Nanobody design against a molybdopterin synthase sulfur carrier subunit

The target is the molybdopterin synthase sulfur carrier subunit from Bacteroidota, possibly just one domain of it. The binder is a nanobody (VHH). Every structure and binding effect described here is computed, not measured.

Target sequence: MPTLIIPTPLRKFTDSQGTFSAPADTVKSLLASLAEAHPGLKPHLFEDSGALRSFIRVYVGDEDIHALQGEDTPLDGRDDVSIIPAIAGGVGRSIL

Starting nanobody: EVQLVESGGGLVQAGGSLRLSCVASGIILSLVEVAWYRQPPGNERDWVATIAGDDTSYADSVKGRFTVSRDNAKNTLYLQMNSLEPEDTATYYCWDLVYDIWGQGTLVTVSS

In silico complex, binder last:
């Protein structure tokens, strides 16, 4: 199962857990599983449309999914996925 | 240092309106995701509204009655609360996601 790394400011919504794992074949399905398991994250990750908020960056390994297939980026069981709350214009910044 | 300071709370009758303010220092509110939360007496903090860039979202319980906005020149977040109900009684907090900083809160009491 792919592993999602939860940034510190959001761990209050994941029972203080720093990681989340679920069966997922894409970034989109992993994020959906996270939001289903931890509904308190939804207003901070997603716009009302269901789209990922623009101030939320997602990485598969070292690569921003914007450089890949976006939310349709395929995952395998060894992938690490990171959610990074960004300062606008601060692409690639470490978790704050 | 990063600080958020809420103000504008008070006592209001049901059906009334209030505008809360959250003044920020040490961060630029237009560059981060910011939210309003509220804590009713004896309860946990509940999400109210989020603003990130130009995008806004609201809890179902406040949709159509509350409006979040931001004045970038004053680095201030606002929550306009209309058609207030006794169930809106709570301490209201602003929160920034990036630095994980809360304000001290401002108390809103809505009397019947």
């Amino acid at each position: 199962m792919p592993t999602l790394i939860i940034p510190t400011p959001l761990r209050k919504f994941t029972d203080s857990q720093g990681t989340f794992s679920a069966p997922a074949d894409t970034v989109k399905s992993l994020l959906a599983s996270l939001a289903e398991a931890h509904p308190g994250l939804k207003p901070h990750l997603f716009e009302d449309s269901g789209a990922l908020r623009s101030f939320i960056r997602v990485y598969v390994g070292d690569e921003d999914i914007h450089a890949l297939q976006g939310e349709d980026t395929p995952l395998d069981g060894r992938d690490d996925v990171s959610i990074i709350p960004a300062i606008a214009g601060g692409v690639g910044r470490s978790i704050l | 240092e990063v600080q958020l300071v809420e103000s504008g709370g008070g006592l209001v009758q049901a059906g009334g309106s209030l505008r809360l303010s959250c003044v920020a220092s040490g961060i630029i509110l237009s560059l981060v995701e910011v939210a309003w939360y509220r804590q009713p007496p004896g309860n946990e903090r509940d999400w109210v509204a989020t603003i990130a860039g130009d995008d806004t979202s609201y809890a179902d319980s406040v949709k159509g009655r509350f409006t979040v906005s931001r004045d970038n020149a004053k680095n201030t977040l606002y929550l306009q609360m209309n058609s207030l109900e006794p169930e809106d009684t709570a301490t209201y907090y602003c929160w920034d996601l990036v630095y994980d900083i809360w304000g001290q809160g401002t108390l809103v009491t809505v009397s019947s």

Numbering runs sequentially along each chain and follows no antibody scheme. The site on the target combines helical residues (Pro9, Leu10, Lys12, Phe13, Pro43, His44), strand residues (Ile56, Pro85, Ala86) and loop residues (Phe46, Glu47, Asp48, Arg53, Phe55, Ile87, Ala88), so it offers both nonpolar surface and charged groups.

The starting nanobody meets it with all three CDR loops and with framework residues Tyr37 and Trp47. CDR1 reaches the target's His44, Ile87 and Ala88, CDR2 faces the stretch from Glu47 to Phe55, and CDR3 spans from Pro9 and Lys12 to Pro85 and Ile87. All changes are in the nanobody. Each mutant is built on the reference, the best design so far, and replaces it only by doing better.

1. S57I is predicted to weaken binding. In CDR2, Ser57 hydrogen-bonds to the target's Asp48 and Arg53, whereas isoleucine has no hydroxyl and only rests against Asp48. Nearby, the binder's Thr50 loses touch with Arg53, while its Glu33 gains a salt bridge to that arginine and its Asp55 a backbone hydrogen bond. These gains apparently fail to repay the loss of a small polar group between two charged residues.

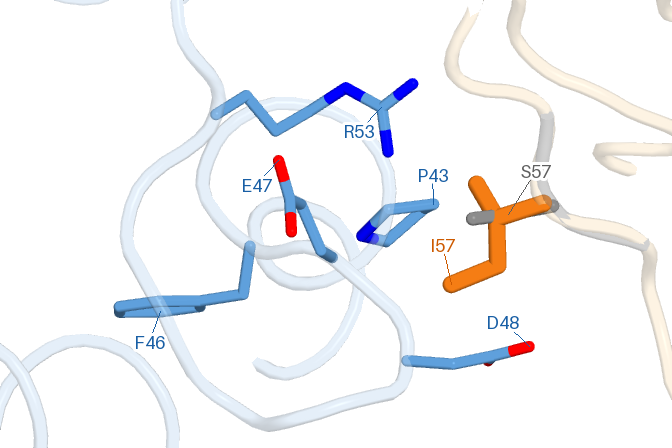
S57I near the target's Glu47, Asp48 and Arg53, with the old side chain in gray, the new one in orange and target residues in blue. The close-ups each come from a single predicted structure, whose polar contacts are dashed; the text counts only contacts that most of the models share.

2. With V32W, the binder is expected to bind the target far less readily. Val32 in CDR1 only grazes the target's Phe55 and Ile87, and the tryptophan mutant cannot be placed on the target with confidence. A light contact need not mean spare room: the large indole ring may crowd the target or distort the loop.

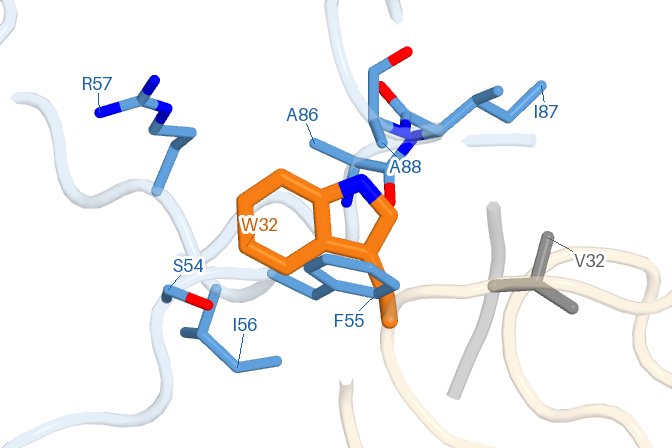
V32W laid onto the earlier design's pose, near the target's Phe55, Ile87 and Ala88.

3. The computed affinity of the T50K mutant, set against the reference, comes out far behind. Thr50 in CDR2 lies against the target's Arg53, and with lysine no reliable complex emerges. A long, positive side chain beside an arginine plausibly brings both crowding and repulsion.

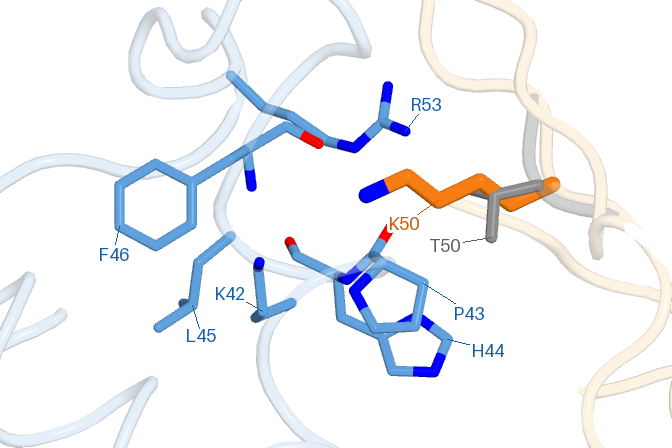
T50K laid onto the earlier design's pose, near the target's Pro43, His44 and Arg53.

4. What L97F produces is much weaker predicted binding. Leu97 in CDR3 nestles against the target's Leu10 and Pro85, a nonpolar patch well suited to leucine. Phenylalanine is also hydrophobic, yet it leaves the binding pose uncertain, which suggests that a larger, flat ring is the wrong shape for this spot.

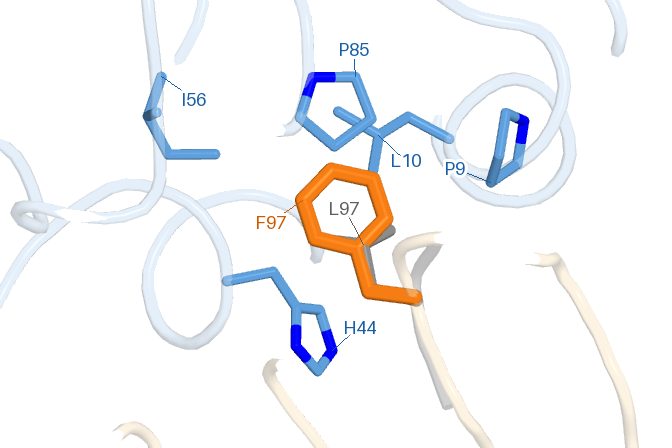
L97F with the target's Pro9, Leu10, His44 and Pro85.

5. D100A seems, in the prediction, to hurt binding badly. Asp100 in CDR3 sits against the target's Pro9 and forms a salt bridge with Lys12. Alanine removes the carboxylate, and the model no longer settles on a pose. The charge pair probably helps anchor this end of the interface.

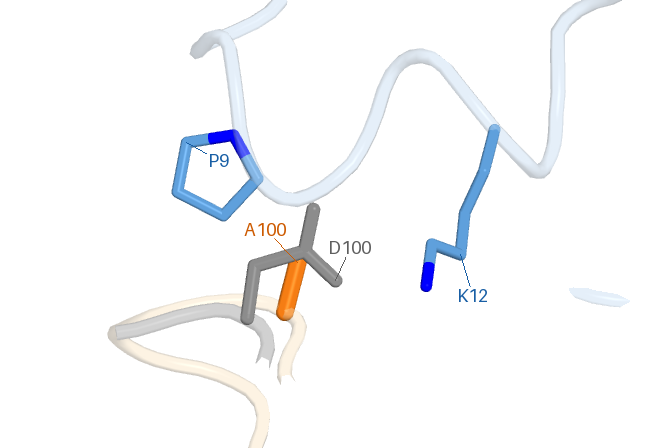
D100A with the target's Pro9 and Lys12.

6. L31F is predicted to improve binding, and this mutant becomes the reference. In CDR1, Leu31 touches the target's Ile87 and Ala88 and makes a backbone-to-backbone hydrogen bond with Ala88. Phe31 keeps exactly these partners. The ring may cover the nonpolar surface better, but the contacts alone do not explain the gain.

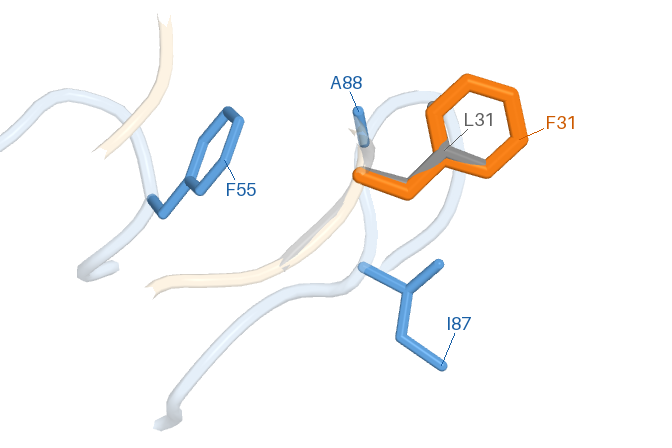
L31F with the target's Phe55, Ile87 and Ala88.

7. With F31E and A52W together, the binder is expected to bind the target much less readily. Glu31 keeps both contacts with the target's Ala88 but gives up Ile87. In CDR2, Trp52 lies against the target's Phe55 as Ala52 did, and the binder's Glu33 now touches Phe55 too. Meanwhile the binder's Thr50 loses its contact with Arg53 and a hydrogen bond that it makes to the Pro43 backbone in the reference, and Ser57 loses its bond to Asp48. The bulky tryptophan may displace CDR2, or the glutamate may sit poorly by a nonpolar surface; the two effects cannot be separated.

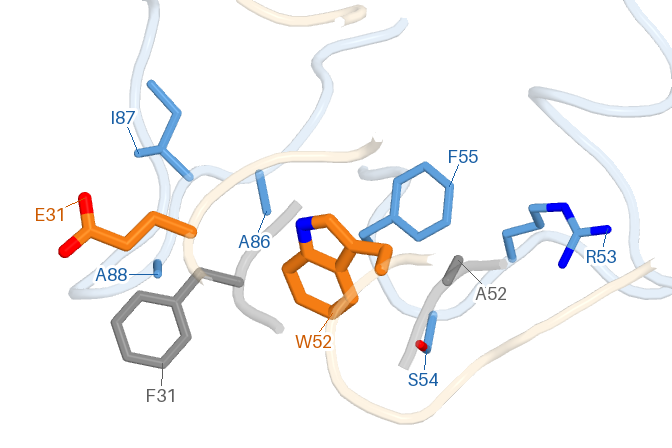
F31E and A52W with the target's Arg53, Phe55, Ile87 and Ala88.

8. The modelled affinity of the mutant carrying F31T and Y99R comes out ahead of the reference, and both changes are carried forward. Thr31 keeps the backbone bond and the packing with the target's Ala88 but no longer reaches Ile87. In CDR3, Arg99 only brushes Ile87, as Tyr99 did, and the binder's Leu97 gains a contact with the target's His44. A subtle reseating of CDR3 could be responsible, but neither change can be credited alone.

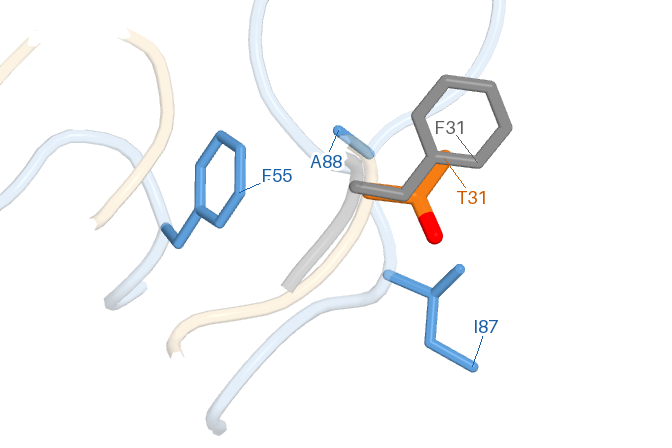
F31T with the target's Phe55, Ile87 and Ala88.

9. What R99K produces is weaker computed binding. Lysine keeps the positive charge but loses arginine's faint touch on the target's Ile87, and the neighboring Val98 comes away from the target's Pro85. Charge alone is apparently not enough here, and arginine may help indirectly by holding CDR3 in position.

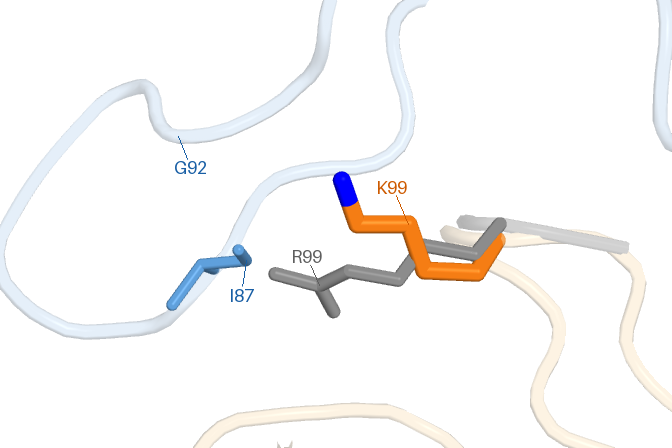
R99K with the target's Ile87 and Gly92.

10. D100L appears to hurt predicted binding severely. Leucine is close to aspartate in size and could in principle cover the target's Pro9, but it cannot form the salt bridge with Lys12. As with alanine, no dependable pose is found. The shared result points to the lost carboxylate, since restoring bulk does not help.

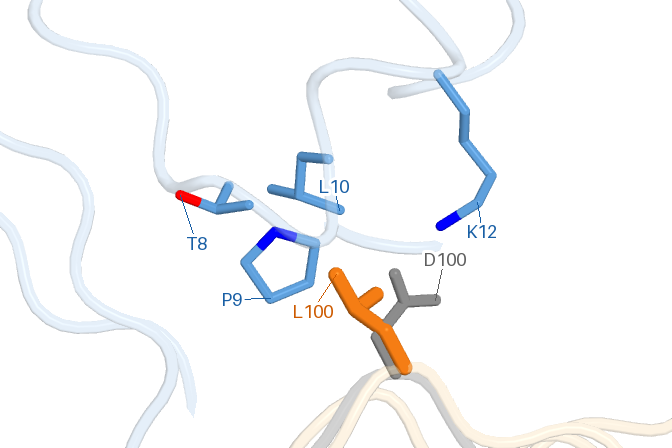
D100L laid onto the earlier design's pose, near the target's Pro9, Leu10 and Lys12.

11. T50I combined with D100N is predicted to weaken binding sharply. Ile50 trades threonine's hydrogen bond to the target's Pro43 backbone and its contact with Arg53 for nonpolar contact with Pro43 and His44. Asn100 still hydrogen-bonds to the target's Lys12, but the salt bridge and the Pro9 contact are gone. Either change could account for the drop, though the result fits the earlier signs that position 100 needs its charge.

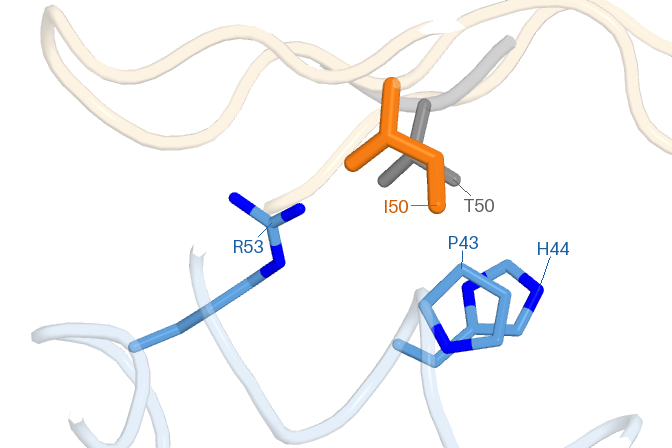
T50I with the target's Pro43, His44 and Arg53.

12. With L97N, the binder is expected to bind the target far less readily. In the current reference, Leu97 touches the target's Leu10, His44 and Pro85. Asparagine puts a polar amide into this largely nonpolar setting, and no convincing complex is modelled. Taken with L97F, this suggests the position needs both hydrophobicity and a leucine-like shape.

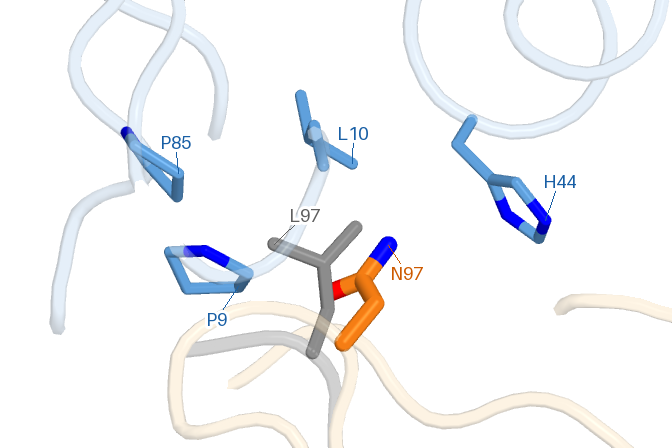
L97N laid onto the earlier design's pose, near the target's Leu10, His44 and Pro85.

13. The predicted affinity of the T31W mutant falls far behind that of the reference. Trp31 keeps the backbone hydrogen bond to the target's Ala88 but loses the packing that Thr31 makes there, and it does not recover Ile87. Phenylalanine did well at this position, so an aromatic ring is not itself the problem. The larger indole may be unable to lie against the same surface.

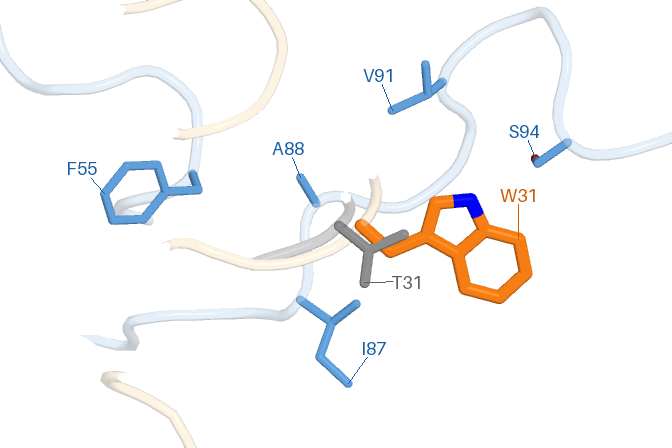
T31W with the target's Phe55, Ile87, Ala88 and Val91.

14. What T50N produces is much weaker modelled binding. Asn50 retains the hydrogen bond to the target's Pro43 backbone and replaces threonine's packing against Arg53 with a hydrogen bond. That looks like a fair exchange, so the contacts do not account for so large a loss. Since lysine and isoleucine also appear in poor mutants, threonine's compact pairing of a hydroxyl and a methyl may be what fits.

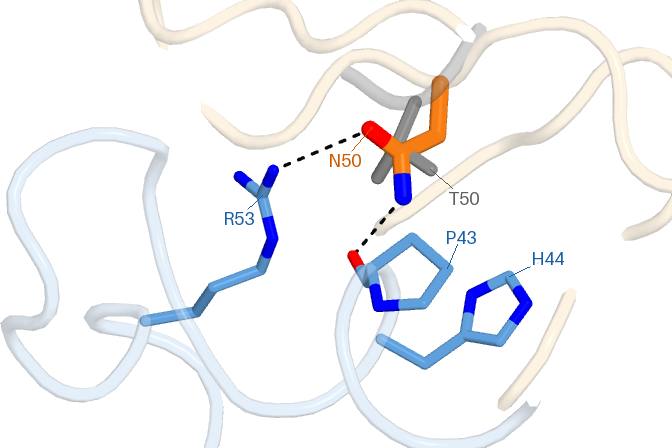
T50N with the target's Pro43, His44 and Arg53.

15. V32L seems to hurt binding greatly in the model. Val32 lies against the target's Ile87 in the current reference, while Leu32 makes no lasting contact. Next door, the binder's Glu33 loses both its hydrogen bond and its packing with the target's His44, and Thr50 loses its bond to Pro43. Glu33 and Leu97 pick up contacts with the target's Phe55. One extra carbon and a shifted branch point apparently disturb how CDR1 sits, in keeping with the poor result for tryptophan.

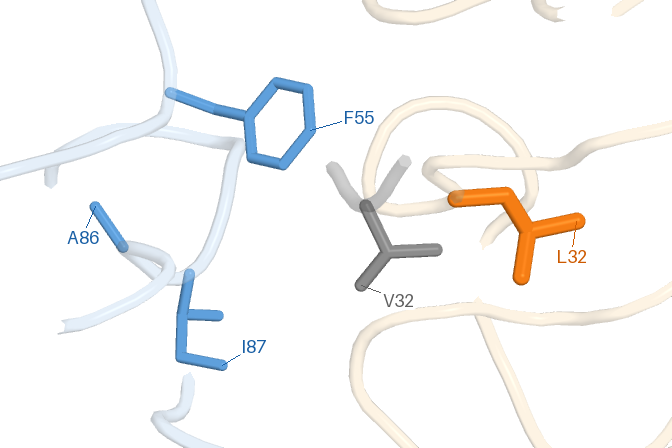
V32L with the target's Phe55, Ala86 and Ile87.

16. T31E together with D55G is predicted to weaken binding greatly. Glu31 loses the backbone bond to the target's Ala88 and hardly touches it. In CDR2, Asp55 forms a salt bridge with the target's Arg53 while lying against the like-charged Glu47. Glycine removes that repulsion but also the bridge, and the binder's Asp54 moves up against Glu47 in its place. The binder's Thr50 loses both Pro43 and Arg53, and Glu33 swaps its packing on His44 for Phe55. Both loops lose contacts, so the cost cannot be assigned to one change.

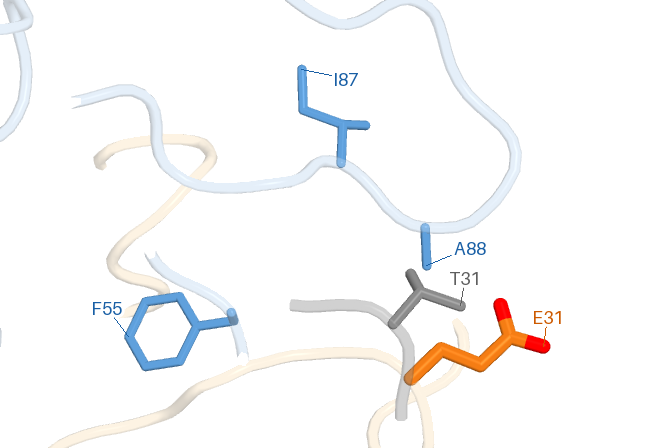
T31E with the target's Phe55, Ile87 and Ala88.

The best design overall is mutant 8, which differs from the start by L31T and Y99R. It is predicted to bind better than the starting nanobody, and its interface is modelled with confidence.

Final nanobody: EVQLVESGGGLVQAGGSLRLSCVASGIILSTVEVAWYRQPPGNERDWVATIAGDDTSYADSVKGRFTVSRDNAKNTLYLQMNSLEPEDTATYYCWDLVRDIWGQGTLVTVSS

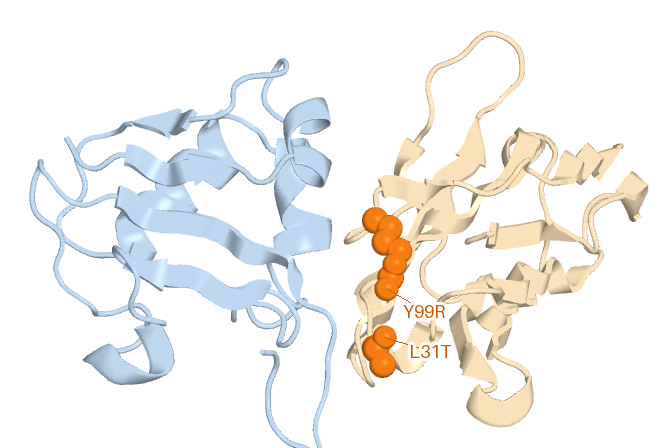
The whole final complex, with the target in pale blue, the binder in pale orange and the side chains that differ from the start as orange spheres.

Against this target, the predictions favor a close fit of modest side chains. In CDR3, they favor leucine at 97 against the target's Leu10, His44 and Pro85, and a negatively charged aspartate at 100 opposite Lys12. Arginine at 99 does better than lysine despite little direct contact. In CDR2, they favor small hydroxyl-bearing residues: Thr50 by the target's Pro43 and Arg53, and Ser57 by Asp48 and Arg53. In CDR1, they favor valine at 32 and a residue at 31 that both hydrogen-bonds through its backbone to Ala88 and packs against it, as phenylalanine does, and threonine in the design with Arg99.

The binder's Glu33, Tyr37 and Trp95 around the target's His44, Trp47 on Pro43, and Val98 on Pro85 and Ile87 also carry the modelled interface, though none was varied. Ala52 on Phe55 and Asp55 opposite Arg53 were changed only in double mutants, so their individual importance is unsettled. The predictions argue against extra bulk at 32, 50 or 97, a polar residue at 97, a hydrophobic one at 57, a neutral one at 100 and tryptophan at 31, and less certainly against glutamate at 31 and tryptophan at 52.